# Side-chain changes in a minibinder against a bacterial DUF3024 protein

## The starting design

The starting design was a 77-residue minibinder that laid two helices against a bacterial DUF3024 domain-containing protein.

Target sequence: MALSEFERKRVEKVMEAFMERRRPPAHVRDRLDFVWRLEGQSVSLYEVRPLMDDASRIVENPVFKATFVRKSGRWKLYWQRADLKWHGYDPHPELASLEDVLQVVEKDEYACFFG

Starting binder sequence: QDKKKKKKELFQWFFQRFKKYLKKHKKIKKLLKKMKKKKGKNKSKIKFLKKFIKDKKFHFNTSMQYFWFFVIKFLKE

Predicted starting complex, target first:
């Protein structure tokens, strides 16, 4: 189930502001950067960098996924664990807004999102 | 000269990221010890911290790998 046009534009505004805060300085970006995607009802963020031993290969390491739940109007927050699967983020499994999700992710209280 | 300045800036940026990682992991380990002493409180947080500690080999190795590969590869260039 996809987001409405209004909901999508809201997500884009919030995520672009986040990207302005979070992207590393320009001189770092060819070594480490971030990208985000909206797929259906899920917003995800990836850390992007070339492999250390093969600069021609680009890897995307998941940071978080947040899924909008239309029934509740809230966002479920996930992190990727060592099994490479998405798991609910137990300290804050669901939040009222995407902005709230980003505050939790930026704080990264338990080093789950940025290591 | 200009390349040397950029190389130093890259190293400092990654070094600060690594220092933040180390500080945060030390803080989390201390927090778990403190919460185990408070028997019967914060059960869900203790359960989550146990999950985090169980995964720490993955998170720690990844951050350490980035730091050491950066030091070796970029400073050799």

On the binder's first helix, Leu10, Trp13 and Phe14 covered the target surface around Val28, and Arg17 paired with target Glu47. On the second, Phe48, Leu49 and Phe52 gathered around target Tyr110, Asp55 formed a salt bridge with target Arg81, and Tyr66 and Phe69 lay against target Met52.

All structures and binding effects here were computed from modelled interfaces, not measured. Each mutant was made from, and compared with, the best design so far, called the working design. Changes always refer to binder residues.

## Asp55→Lys/Phe69→His/Phe74→Leu

This mutant was predicted to bind more weakly. Asp55 had paired with target Arg81, while Phe69 and Phe74 had rested on target Met52 and Arg31. A charge was reversed and both phenyl rings were replaced, but the mutant could not be placed reliably, so the cause remained unclear.

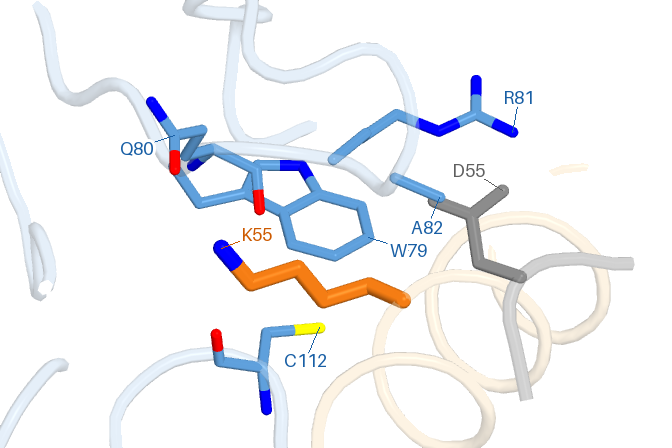
Asp55→Lys, overlaid on the earlier design's pose near target Arg81 and Ala82, with the old side chain gray, the new one orange and target residues blue. Only one of the repeated predictions is pictured each time, with dashes for its possible hydrogen bonds; some don't hold up in repeat predictions, and the text doesn't count them.

## Leu31→Lys/Phe58→Lys

Predicted binding was improved. On the first helix, Leu31 had only grazed target Tyr110, whereas Lys31 reached target Glu109 to form a salt bridge. Lys58 preserved the phenylalanine's contact with target Ala82, as lysine's long hydrocarbon stem allows. The new charge pair may have helped, though it was not tested alone. Both changes entered the working design.

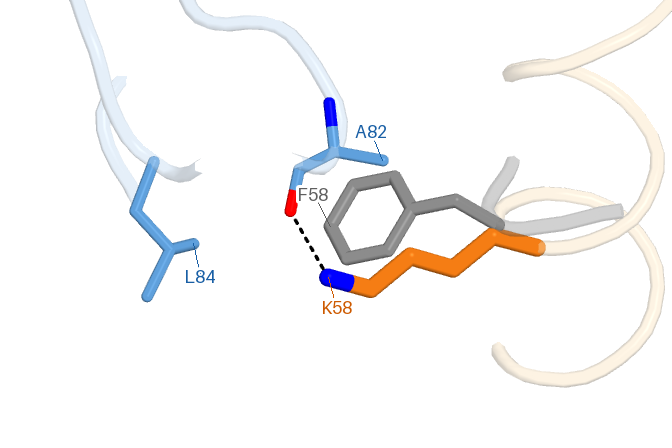
Phe58→Lys beside target Ala82 and Leu84.

## Phe14→Leu/Phe48→Leu

The mutant was predicted to bind far more weakly, and no dependable pose emerged. Phe14 had covered target Val28, Arg31 and Leu32, and Phe48 had sat among target Trp79, Asp90, Pro91 and Tyr110. Leucine is hydrophobic but lacks a broad, flat face, suggesting that at least one site needed the ring.

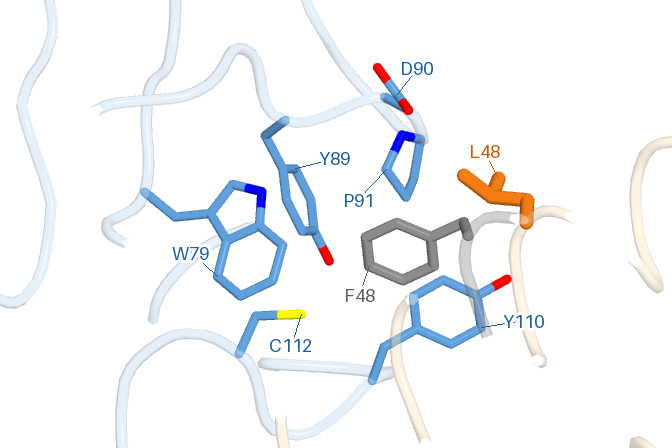
Phe48→Leu among target Trp79, Tyr89, Pro91 and Tyr110.

## Lys51→Asn/Asp55→Lys

Predicted binding was reduced. Both original residues had touched target Arg81, Lys51 with a like charge and Asp55 through a salt bridge. The changes removed a possible repulsion along with an attraction, but the mutant's position was too uncertain to show what replaced them.

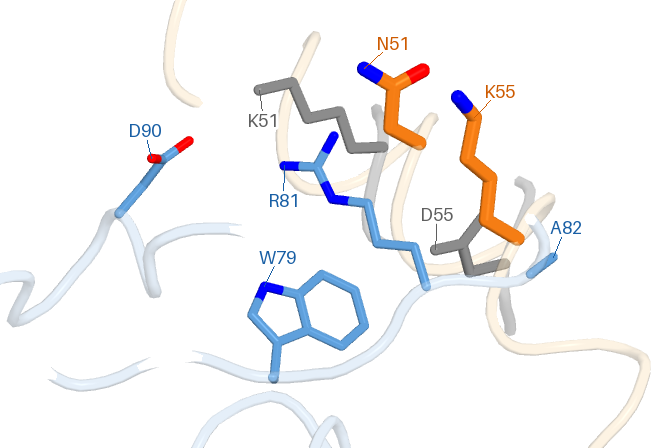
Lys51→Asn and Asp55→Lys near target Trp79, Arg81 and Asp90.

## Leu10→Thr/Phe52→Ala/Ser63→Lys

These changes gave a design predicted to bind more tightly, and all were kept. Thr10 still touched target Val28, gave up leucine's contact with target Arg31, and hydrogen-bonded to the backbone of target His27. Lys63 reached the backbone of target Phe114, where serine had made no lasting contact. Ala52 lost most of the packing against target Tyr110, Ala111 and Cys112, so that ring was evidently dispensable in this combination.

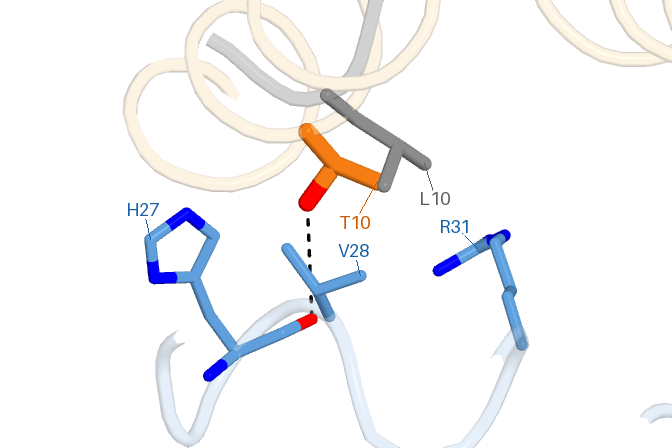
Leu10→Thr beside target His27, Val28 and Arg31.

## Lys31→Asn/Lys63→Tyr

Predicted binding was essentially unchanged, and the working design stayed as it was. Asn31 lost the salt bridge to target Glu109, while Tyr63, like lysine, hydrogen-bonded to the backbone of target Phe114. The salt bridge therefore seemed inessential, and either long hydrogen-bond donor appeared to serve at position 63.

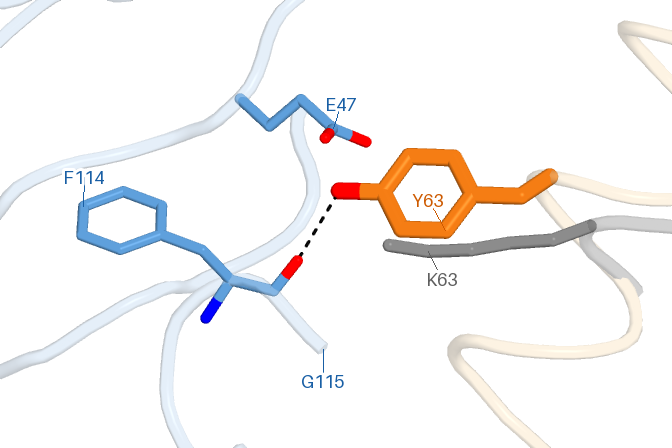
Lys63→Tyr near target Glu47, Phe114 and Gly115.

## Lys6→Tyr/Asp55→Lys

The pair was predicted to tighten binding and was carried forward. Tyr6 lay against target His27, as lysine had. Lys55 gave up the salt bridge to target Arg81 but lay along target Trp79 and Gln80, donating hydrogen bonds to the backbones of target Gln80 and Cys112.

Asp55→Lys had already appeared in two mutants with weaker predicted binding, so its effect probably depended on the accompanying changes. One possibility was that shrinking the nearby Phe52 to alanine had made room for it.

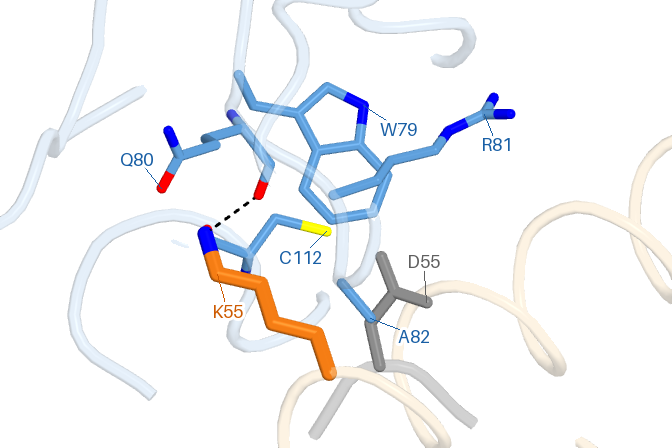
Asp55→Lys among target Trp79, Gln80, Arg81 and Cys112.

## Phe14→Asn/Lys51→Arg/Phe69→Leu

Predicted binding was sharply reduced. The small, polar Asn14 abandoned the patch formed by target Val28, Arg31 and Leu32. Arg51 kept a positive charge beside target Arg81 but no longer touched target Trp79, and Leu69 lost hold of target Met52. Packing suffered at every changed site, so none could be singled out.

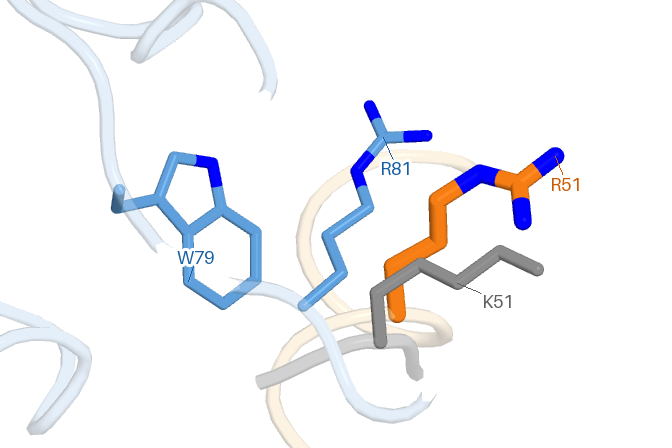
Lys51→Arg beside target Trp79 and Arg81.

## Lys31→Glu/Gln65→Asn

This mutant was predicted to bind about as tightly as the working design and was not adopted. Glu31 lost the salt bridge to target Glu109 and merely brushed target Tyr110, while the shorter Asn65 drew back from target Met52. Tolerance of a charge reversal again suggested that position 31 contributed little.

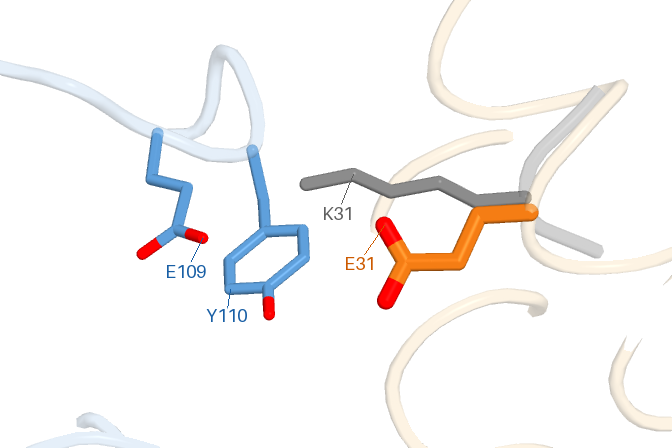
Lys31→Glu near target Glu109 and Tyr110.

## Glu9→Asp/Phe14→Trp/Tyr21→Met

Binding was predicted to be weaker. Asp9 and Met21 maintained the contacts with target His27 and Gly115, respectively. Trp14, however, touched only target Leu32, losing target Val28 and Arg31. The larger indole may have fitted poorly where a phenyl ring had lain.

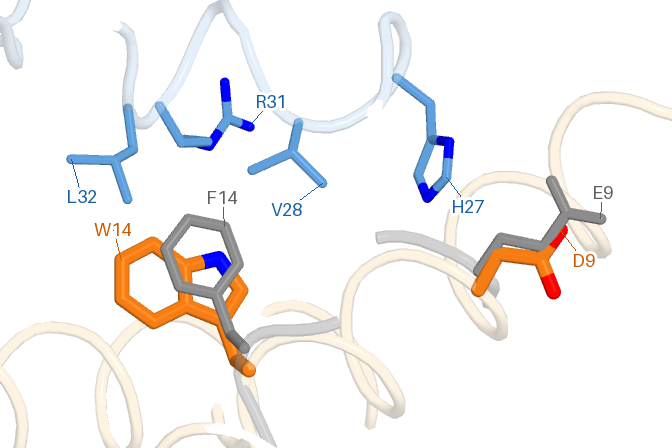
Phe14→Trp and Glu9→Asp near target His27, Val28, Arg31 and Leu32.

## Thr10→Met/Lys51→Asp

The result was a large reduction in predicted binding. Asp51 turned the like-charge encounter with target Arg81 into a salt bridge, but Met10 lost threonine's contact with target Val28. Binder Phe14 also left target Val28 and Arg31, and binder Arg17 parted from target Glu47. The new charge pair apparently could not offset a loosened first helix.

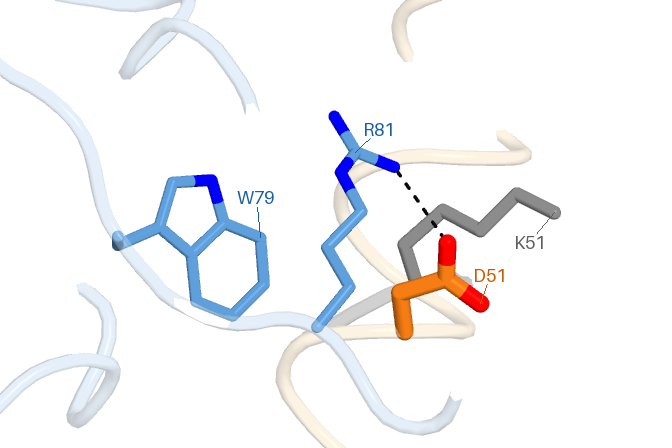
Lys51→Asp beside target Trp79 and Arg81.

## Trp13→Val/Arg17→Asn

With these shorter side chains, predicted binding was reduced. Trp13 had spanned target Pro24, Pro25, Val28 and Leu32, of which valine reached only Val28. Asn17 lost the salt bridge to target Glu47 and most of the contact with target Leu32. Lost hydrophobic cover, lost charge pairing or both could have been responsible.

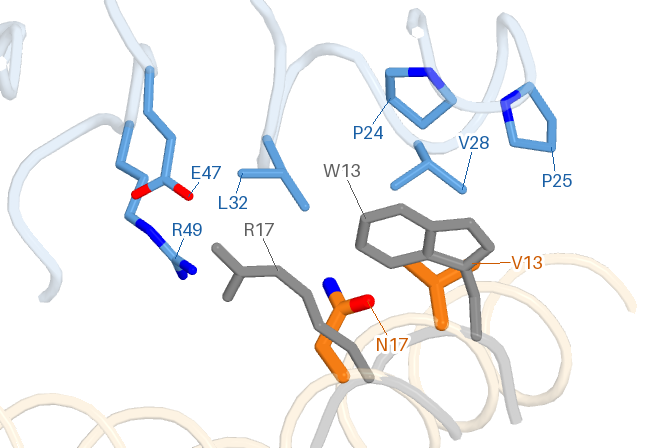
Trp13→Val and Arg17→Asn near target Pro24, Pro25, Val28 and Glu47.

## Glu9→Leu/Tyr21→His

Predicted binding was about the same, and neither change was kept. Leu9 took over the contact with target His27, and His21 the one with target Gly115. Both contacts survived a change of chemistry, suggesting undemanding positions.

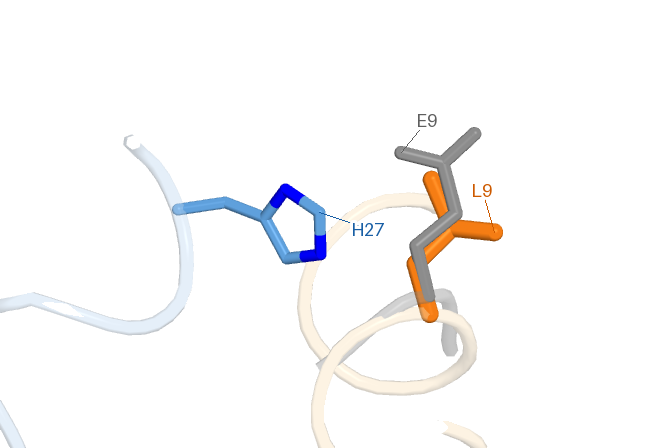
Glu9→Leu beside target His27.

## Phe14→Ala/Phe48→Tyr/Lys51→Pro

This combination was predicted to bind much more weakly and yielded no trustworthy pose. Alanine removed the ring that had covered target Val28 and Leu32. Tyrosine added a hydroxyl to the ring enclosed by target Trp79, Tyr89, Pro91 and Tyr110. Proline, which lacks a backbone amide hydrogen, may have distorted the second helix opposite target Arg81. Any of these could have contributed.

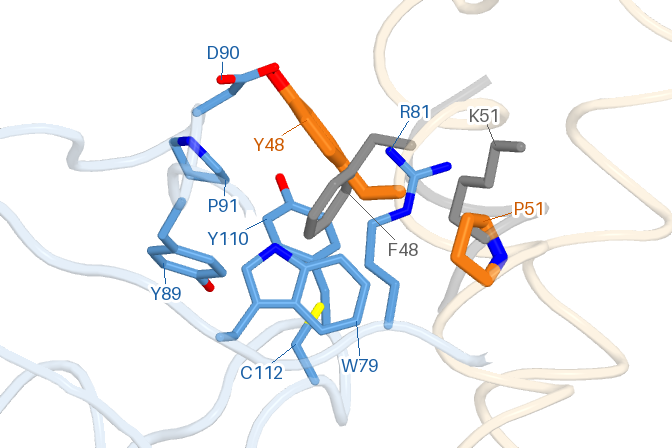
Phe48→Tyr and Lys51→Pro near target Trp79, Arg81, Tyr89 and Tyr110.

## Glu9→Ser/Thr10→Tyr/Leu49→Ile

The mutant was predicted to bind more weakly. Ser9 added a hydrogen bond to target His27, Tyr10 extended from target Val28 to Arg31, and Ile49 stayed on target Tyr110. Yet binder Phe14 lost target Val28 and Leu32, and binder Arg17 lost its salt bridge. As with methionine, a long or bulky residue at position 10 may have displaced its neighbours.

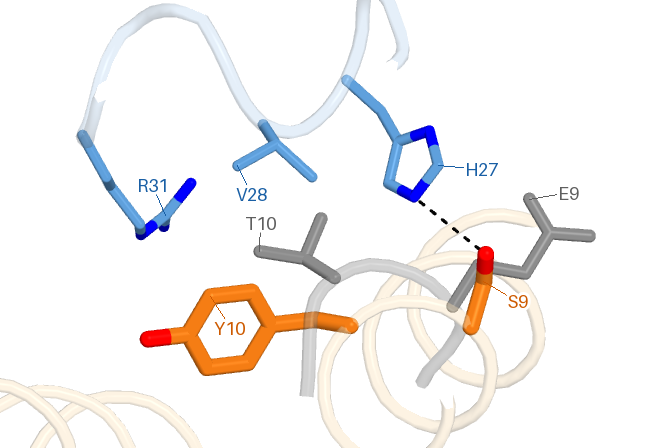
Thr10→Tyr and Glu9→Ser near target His27, Val28 and Arg31.

## Lys55→Ile/Lys58→Ser

Predicted binding was roughly unchanged, so both lysines stayed. Ile55 lost the packing on target Trp79 and the backbone hydrogen bonds to target Gln80 and Cys112. Ser58 contacted target Asn61 instead of Ala82. Binder Lys56 meanwhile found hydrogen bonds to target Gln80 and the backbone of target Pro62, perhaps compensating.

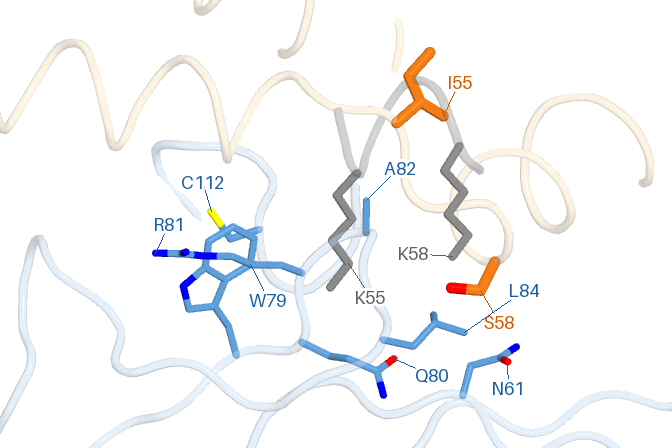
Lys55→Ile and Lys58→Ser near target Asn61, Trp79, Gln80 and Ala82.

## Phe48→Trp/Phe70→Tyr

Enlarging these aromatic residues reduced predicted binding. Tyr70 stayed against target Arg31 and added a hydrogen bond to its backbone. Trp48 kept most of phenylalanine's contacts but lost target Trp79, as did the nearby binder Lys51. The indole may have been too large to settle into this site.

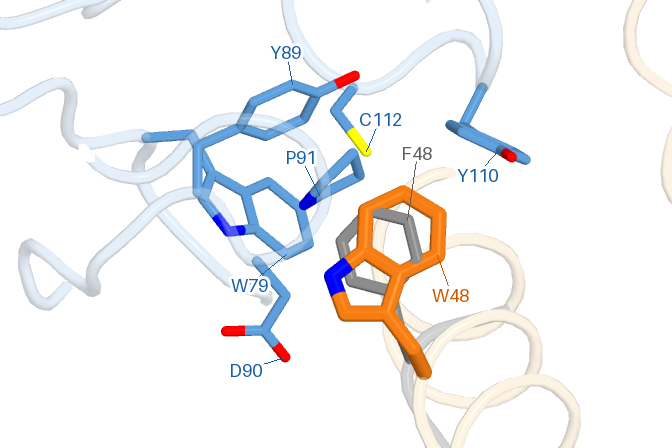
Phe48→Trp among target Trp79, Tyr89, Pro91 and Tyr110.

## Lys51→Asn/Lys56→Leu/Thr62→Asp

This mutant was predicted to bind more tightly and became the working design. Asn51 retained the packing on target Trp79 and Arg81 without the like charge. Leu56 rested on target Gly115, whereas lysine had hydrogen-bonded to it and touched target Ala111. Asp62 formed a salt bridge with target Arg49, where threonine had made no persistent contact.

Less positive charge near the target's arginines plausibly helped. However, Lys51→Asn had earlier been part of a mutant with reduced predicted binding, so it could not be credited alone.

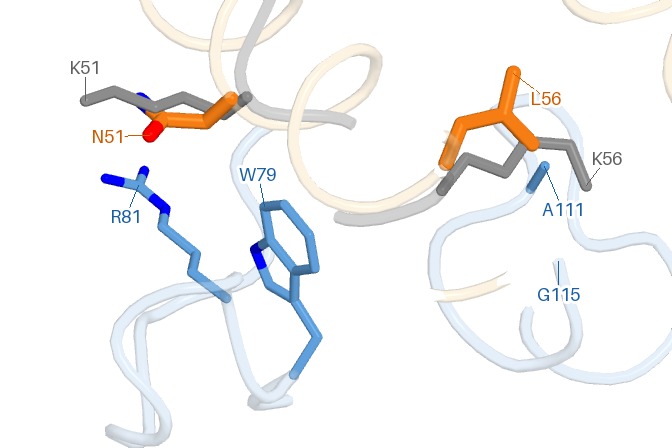
Lys51→Asn and Lys56→Leu near target Trp79, Arg81, Ala111 and Gly115.

## Tyr6→Ile/Lys45→Phe

Predicted binding was improved, and both changes were retained. Ile6 only skimmed target His27, giving up tyrosine's packing and backbone hydrogen bond. Phe45 settled against target Tyr110, which lysine had not steadily reached. The added aromatic contact was the likelier benefit, although the changes were not separated.

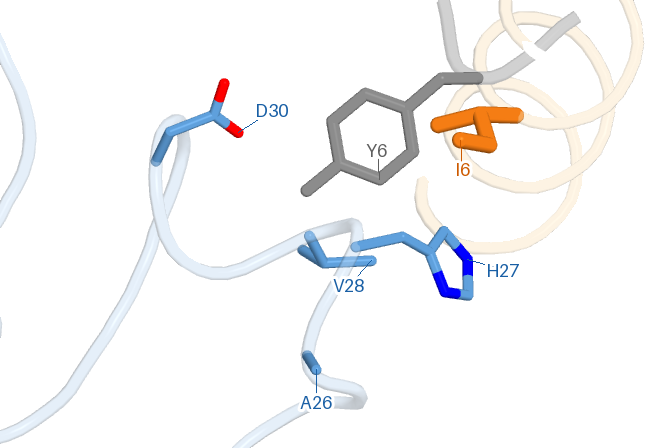
Tyr6→Ile near target Ala26, His27, Val28 and Asp30.

## The final design

That mutant was the best overall. It was predicted to bind far more tightly than the starting design, with a confidently modelled interface. It differed from the start by Lys6→Ile/Leu10→Thr/Leu31→Lys/Lys45→Phe/Lys51→Asn/Phe52→Ala/Asp55→Lys/Lys56→Leu/Phe58→Lys/Thr62→Asp/Ser63→Lys.

Final binder sequence: QDKKKIKKETFQWFFQRFKKYLKKHKKIKKKLKKMKKKKGKNKSFIKFLKNAIKKLKKHFNDKMQYFWFFVIKFLKE

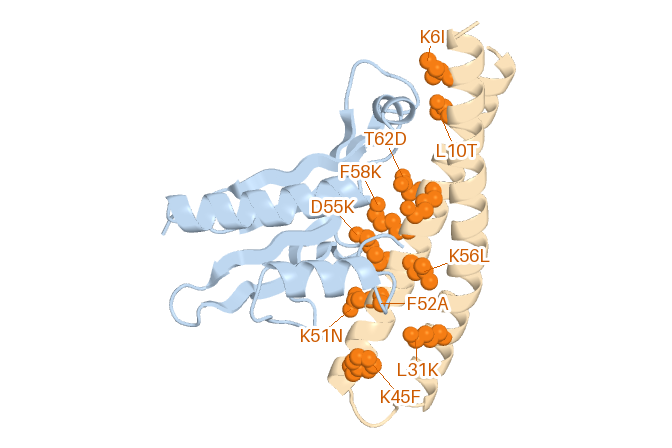
The final complex, with the target pale blue, the binder pale orange and side chains that differ from the start as orange spheres.

## What this target wants from a binder

The predictions favored two hydrophobic anchoring regions. On the first helix, Trp13 and Phe14 covered the target patch formed by Pro24, Pro25, Val28, Arg31 and Leu32, with a compact Thr10 beside them. On the second, Phe48 sat among target Trp79, Tyr89, Pro91 and Tyr110, while Phe45 and Leu49 also covered that last tyrosine. Every mutant replacing Phe14 or Phe48, even with another aromatic residue, had reduced predicted binding, though each carried other changes too.

Around these anchors, the predictions favored neutral Asn51 beside target Arg81, a small Ala52 together with Lys55 reaching the backbone of target Gln80, and a long hydrogen-bond donor at position 63 for the backbone of target Phe114. Phe69 remained on target Met52, and both mutants lacking it were predicted to bind more weakly. Binder positions 9, 21, 31 and 58 appeared more forgiving.

The predictions argued against resizing the anchoring phenylalanines, shortening Trp13 and Arg17 together, or placing a long or bulky residue at position 10. Salt bridges were an unreliable guide, since those formed by binder Arg17, Lys31 and Asp62 were not among the final design's steady contacts. A new polar contact was favored only when the hydrophobic anchors stayed seated.